Nanobody variants against a beta/gamma crystallin protein

The target was a beta/gamma crystallin 'Greek key' domain-containing protein: MTSTGMNMMSKHRGSYRMRIYERENFGGQVSELMDDCDNIMDRFRMSNCMSCNVMEGHWLMYEQPQYRGRMMYVRPGEYRNFMHMGSSSMRFMSMRRITDSCY

The starting nanobody, numbered sequentially along its chain, was: QVQLQESGGGLVQAGGSLRLSCAASGYISSIIETAWYRQAPGKEREFVAAIDSGGSTKYADSVKGRFTISRDNAKNTVYLQMNSLKPEDTAVYYCAAIAMVLRDVEIYWGQGTQVTVSS

Predicted starting complex, target first:
């Protein structure tokens, strides 16, 4: 409550929302994020993220908890898998927002 | 293009301090975030700290209260002040910049600087 007015004023230039899915093609367990998550197993009991739907914001996705391992940038759109540059599909366990207003 | 040059690494005893620098050159006006990562031998690279163009900061739990990220815009340099260093902080530290170029995001990396903390 004490930061309600500050949240409304300081956060409205950008908002952050995505759905993460346990399996490719939006399969399996689903969870929704509106803030940084340092370990989806701890927070959602989800073993990994293999697809996602980014509704709002730009995000960095990381293979391991605590923002470790390989990283991938995502922006609003649907990601049925995380294949990049011909490599095997990545899977993620943590993610953080890119909070700069310039995008 | 953006080029990043790290400096300030070295050997230090546990409990000591170091300040790392990440000097940026090239198309620096496109940078929206600069971050530090580290990688110890045989381990995954991990996030350490970040500062965005608005000055907002973020830290990994393992370094909170000990490390401080800051920026000197006149020098186009981001600093990582590392205090109360522990042997587990031993790693190659990498600077990374997230740049917005023509509605796309690109990530640029420095070459790394070694930090070794002896007991």
């Amino acid at each position: 409550m004490t930061s309600t007015g500050m949240n409304m004023m300081s956060k409205h230039r950008g908002s952050y929302r995505m759905r993460i899915y346990e399996r490719e093609n939006f399969g399996g367990q689903v969870s929704e994020l509106m803030d940084d998550c340092d370990n989806i197993m701890d927070r959602f009991r989800m073993s990994n993220c293999m697809s996602c739907n980014v509704m709002e914001g730009h995000w960095l996705m990381y293979e391991q908890p605590q923002y470790r391992g390989r990283m991938m940038y995502v922006r609003p759109g649907e990601y049925r898998n995380f294949m990049h540059m011909g490599s095997s599909s990545m899977r993620f366990m943590s993610m953080r927002r890119i909070t700069d207003s310039c995008y | 293009q953006v080029q990043l040059q790290e400096s300030g690494g070295g050997l230090v005893q546990a409990g000591g301090s170091l300040r790392l620098s990440c000097a940026a050159s090239g198309y620096i006006s496109s940078i929206i975030e600069t971050a530090w990562y580290r990688q110890a031998p045989g381990k995954e690279r991990e996030f350490v700290a970040a500062i965005d163009s608005g000055g907002s900061t973020k830290y990994a739990d393992s370094v909170k209260g000990r490390f401080t990220i800051s920026r000197d815009n006149a020098k186009n340099t981001v600093y990582l002040q590392m205090n109360s260093l522990k042997p587990e902080d031993t790693a190659v530290y990498y600077c990374a910049a997230i740049a917005m170029v023509l509605r796309d995001v690109e990530i640029y990396w420095g070459q790394g600087t070694q930090v070794t903390v002896s007991s």

All structures and outcomes here were predicted by computer, and none was checked by experiment.

In round 1, swapping in I32R/R103G gave a binder predicted to be stronger, and it became the template, the best design so far and the basis for further mutations. In CDR1, I32 had rested against target D100, whereas arginine only grazed target T99 and D100. In CDR3, glycine kept the backbone hydrogen bond that R103 had made to target R75, a bond that needs no side chain. These contacts did not explain the gain, and neither mutation could be credited alone.

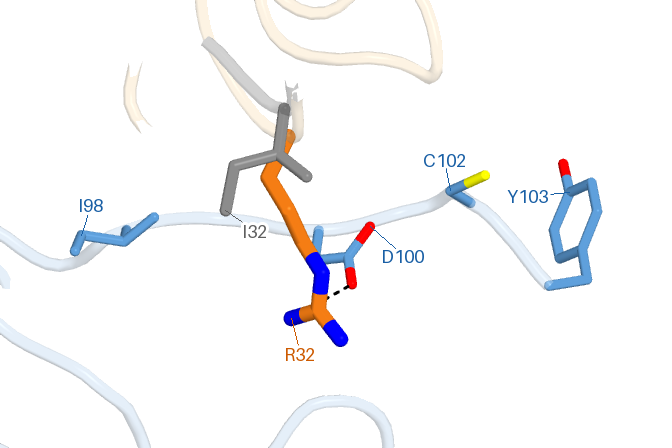
I32R near target I98, D100, C102 and Y103, with the old side chain gray, the new one orange and target residues blue. Here and below, any dashes link polar atoms that lie close in one sampled model; the discussion ignores those that don't recur across predictions.

In round 2, the CDR3 variant I98L/V105L was predicted to perform far worse than the template. Binder I98 had lain against target L60 and I98, and binder V105 against target Y73, but the variant could not be placed reliably on the target. Leucine is also hydrophobic but branches farther from the backbone, so shape may have mattered at one or both sites.

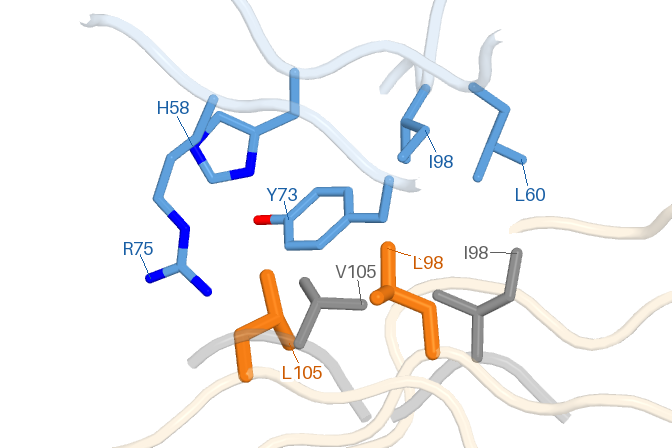
I98L/V105L with target H58, L60, Y73, R75 and I98.

With D52W in place in round 3, modelled binding was far poorer than the template's. D52, in CDR2, had hydrogen-bonded to target T99, and no dependable complex emerged with tryptophan. The large ring probably did not fit a site suited to a small polar group.

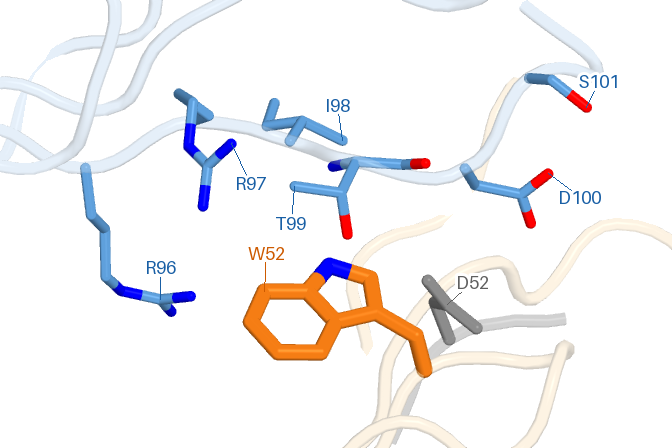
D52W beside the target stretch from R96 to S101.

Round 4 tested G55L/D104F, which came out far behind the template in the prediction. G55 in CDR2 had made no lasting contact, while D104 in CDR3 had formed a salt bridge with target R75. The variant had no clear binding arrangement. Losing the charge pair was a plausible cause, although replacing a flexible glycine could also have strained CDR2.

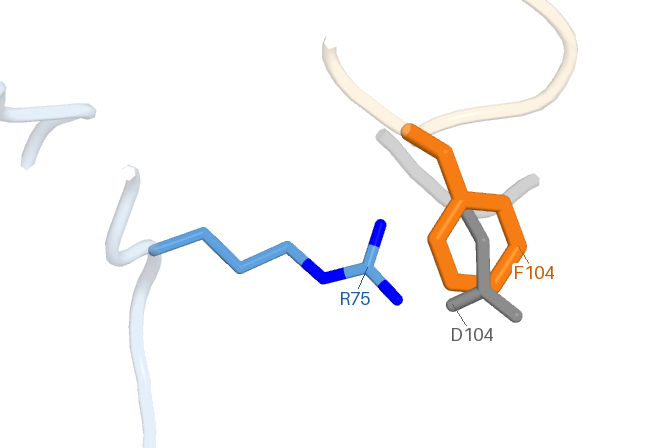
D104F beside target R75.

In round 5, introducing D52N strengthened predicted binding, and this variant became the template. Asparagine kept both the hydrogen bond and the close fit to target T99. It is about the size of aspartate but uncharged, so it may have sat more comfortably near the acidic target D100.

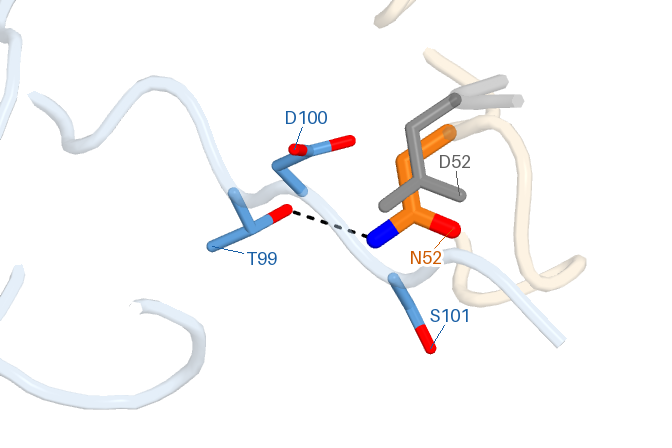
D52N with target T99, D100 and S101.

The E33D variant of round 6 was computed to perform far worse than the template. E33 in CDR1 had formed a salt bridge with target R96, and with aspartate the binder's placement became uncertain. The charge was unchanged but the side chain was one carbon shorter, which suggested that reach mattered.

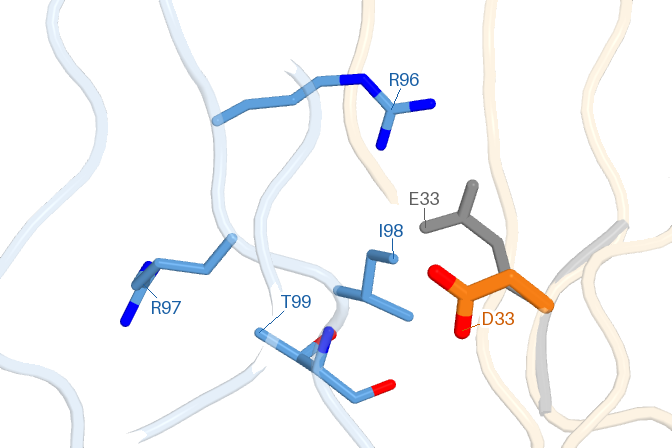
E33D laid onto the earlier design's pose, with target R96, R97, I98 and T99.

With I107W in round 7, the target was predicted to be engaged far less well than by the template. I107 in CDR3 had nestled against target M71, and the variant found no convincing position. Framework W109 touched the same methionine in the starting design, so there may have been no room for a second tryptophan.

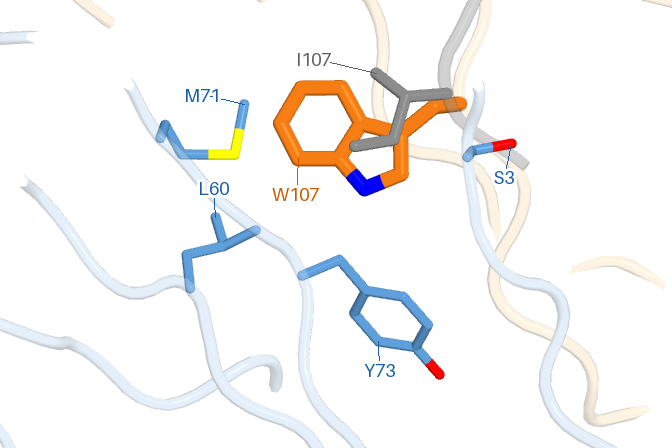
I107W with target S3, L60, M71 and Y73.

In round 8, E33W/S53L finished far behind the template in predicted binding. The mutations removed the E33 salt bridge to target R96 and the hydroxyl of S53, a CDR2 residue that had hydrogen-bonded to target D100 and the backbone of target S101. No reliable complex was obtained. Hydrophobic side chains probably suited these polar partners poorly, though the two effects could not be separated.

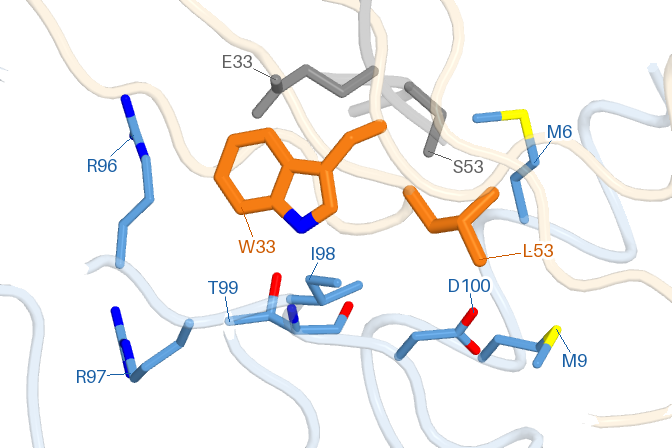
E33W/S53L with target M6, M9 and R96 through D100.

Swapping in K58Y in round 9 left a binder expected to be much weaker than the template. K58 in CDR2 had paired its charge with target D36 while lying along target Y67 and R96. The variant's binding geometry was unresolved, but tyrosine could not have supplied that combination of a flexible stem and a positive tip.

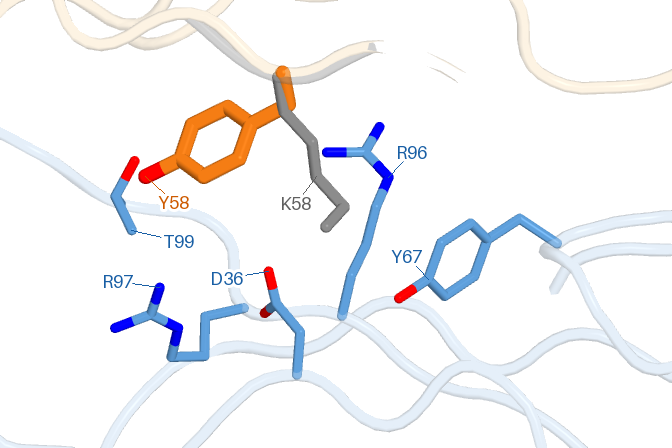
K58Y laid onto the earlier design's pose, with target D36, Y67, R96, R97 and T99.

In round 10, the R32I/A99S variant performed better than the template in the prediction and replaced it. In the outgoing template, R32 had formed a salt bridge with target D100; the restored isoleucine leaned on target I98 instead. CDR3 position 99 made no steady contact before or after, and binder I98 lost touch with target L60. A hydrophobic contact at position 32 may have been worth more than the charge pair, but serine could also have acted indirectly on the loop.

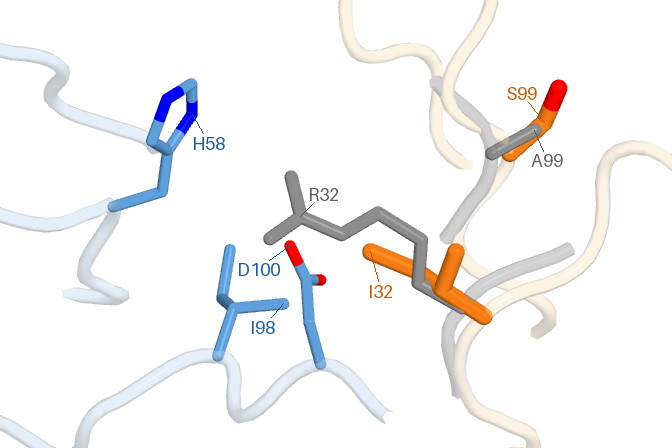
R32I/A99S with target H58, I98 and D100.

With D104L in place in round 11, computed binding fell far below the template's. The salt bridge to target R75 gave way to a glancing contact. Leucine resembles aspartate in outline but has no charge, so this single mutation pointed to a need for the acid, consistent with round 4.

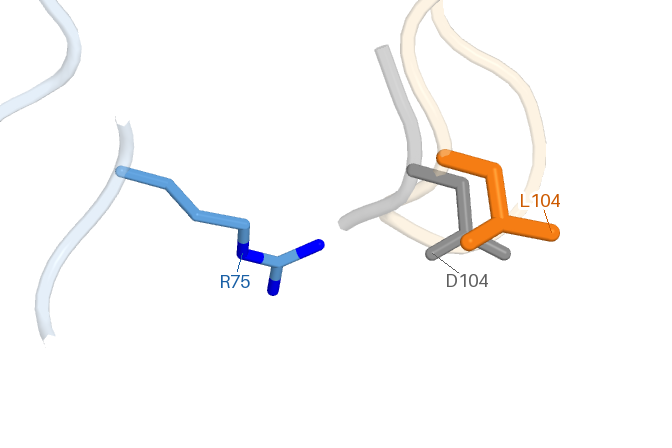
D104L beside target R75.

Round 12 tested S53R, which came out ahead in predicted binding and became the template. S53 no longer had a steady partner by this stage, whereas arginine formed a salt bridge with target D100, and binder I32 gained a contact with the same residue. A long, positive side chain appeared well matched to this acidic loop position.

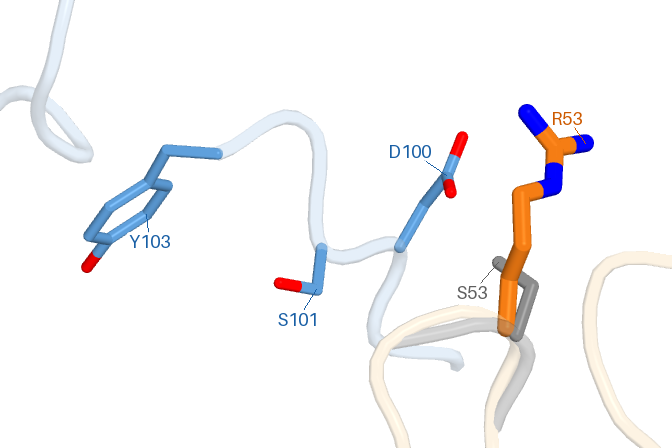
S53R with target D100, S101 and Y103.

In round 13, introducing I32D made the predicted binding much weaker than the template's. I32 had been tucked against target I98 and D100, and the variant could not be positioned with confidence. Aspartate would have offered little to the target isoleucine and probably repelled the target aspartate.

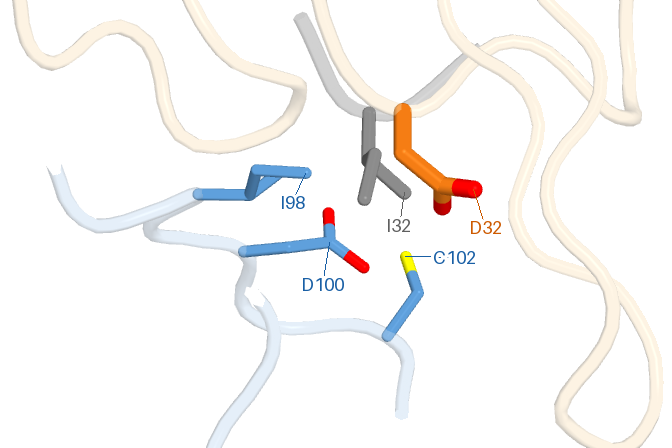
I32D with target I98, D100 and C102.

The N52L variant of round 14 was modelled as far worse than the template. Leucine still touched target T99 but lost the hydrogen bond. Binder K58 also came away from its packing against target Y67 and R96, and its charge lay near the like charges of target R96 and R97. The polar group at position 52 may therefore have helped to seat the rest of CDR2.

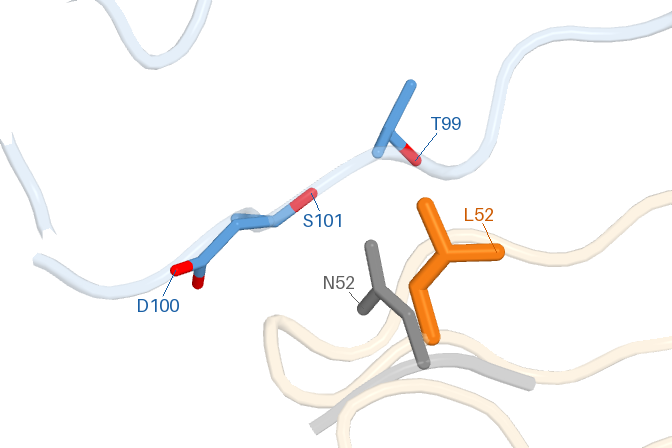
N52L with target T99, D100 and S101.

With N52Q/I98V in round 15, predicted engagement was far poorer than with the template. Glutamine kept a hydrogen bond to target T99, added others to the backbone of target T99 and D100, and touched target I98. The smaller valine scarcely reached target I98. Lost hydrophobic packing or the extra length of glutamine might have been responsible; either way, added hydrogen bonds did not ensure a better design.

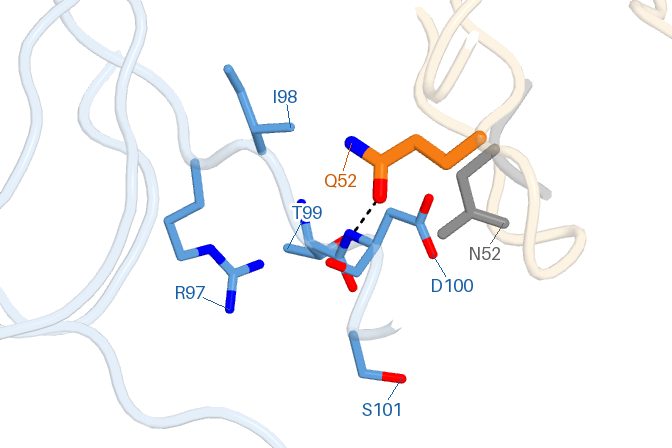
N52Q beside the target stretch from R97 to S101.

In round 16, R53S/I98F came out about level with the template in the prediction and was not carried forward. Serine replaced the salt bridge to target D100 with a hydrogen bond, while phenylalanine spread across target L60, M71 and I98. Elsewhere, binder V105 gained a backbone hydrogen bond to target Y73, and binder K58 lost its packing against target Y67 and R96. Broader hydrophobic contact may have offset the losses.

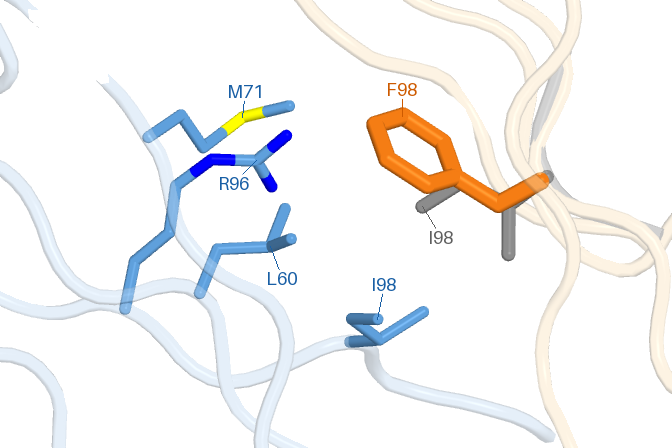
I98F with target L60, M71, R96 and I98.

Swapping in I32H/M100F in round 17 gave a binder predicted to be weaker than the template. Histidine lay against target D100 and S101, giving up the contact with target I98, while phenylalanine in CDR3 met target H58 as methionine had. Binder R53 lost its salt bridge to target D100. These losses could account for the decline, though neither mutation was tested alone.

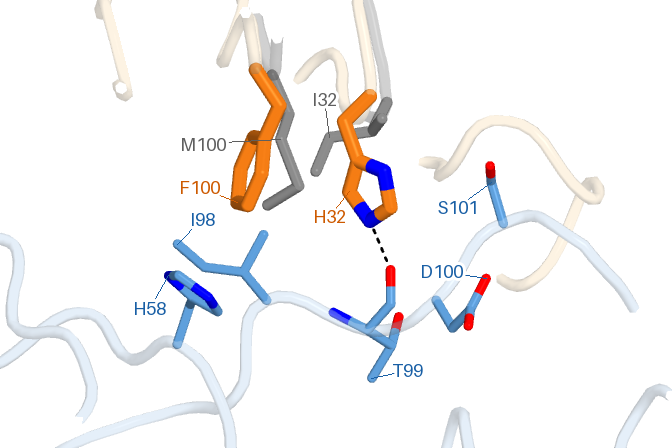
I32H/M100F with target H58 and I98 through S101.

The best design was the template from round 12, which carried D52N/S53R/A99S/R103G and was predicted to bind far better than the start, with a confidently modelled interface: QVQLQESGGGLVQAGGSLRLSCAASGYISSIIETAWYRQAPGKEREFVAAINRGGSTKYADSVKGRFTISRDNAKNTVYLQMNSLKPEDTAVYYCAAISMVLGDVEIYWGQGTQVTVSS

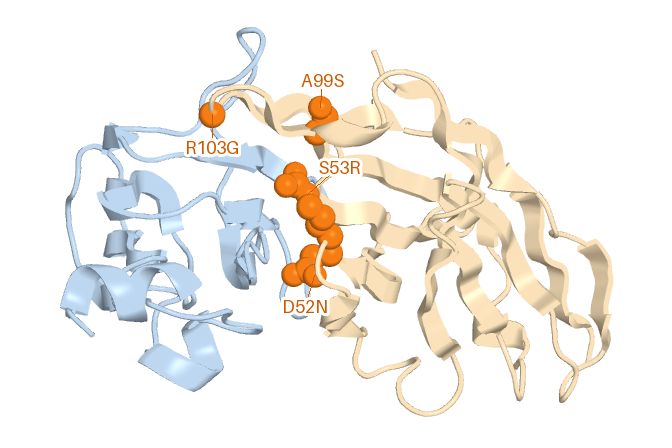
The final complex, with the target pale blue, the binder pale orange and side chains that differ from the start as orange spheres.

For this target, the predictions favored a binder with well-placed salt bridges: E33 to target R96, R53 to target D100, K58 to target D36 and D104 to target R75. At binder position 52 they preferred a small, neutral hydrogen-bonding group for target T99. Hydrophobic side chains carried much of the rest, with binder I32 and I98 against target I98, M100 against target H58, V105 against target Y73, and I107 and W109 against target M71. The framework, which was never varied, added hydrogen bonds from Y37 to target Y62 and R96, and backbone pairing from R45 and F47 to target G69 and Y67.

The predictions disfavored shortening the acid at binder position 33, making 52 or 104 hydrophobic, exchanging K58 for tyrosine, putting an acid at 32 and enlarging 107 to tryptophan. Extra bulk appeared tolerable at binder position 98, although phenylalanine was tried there only alongside another mutation.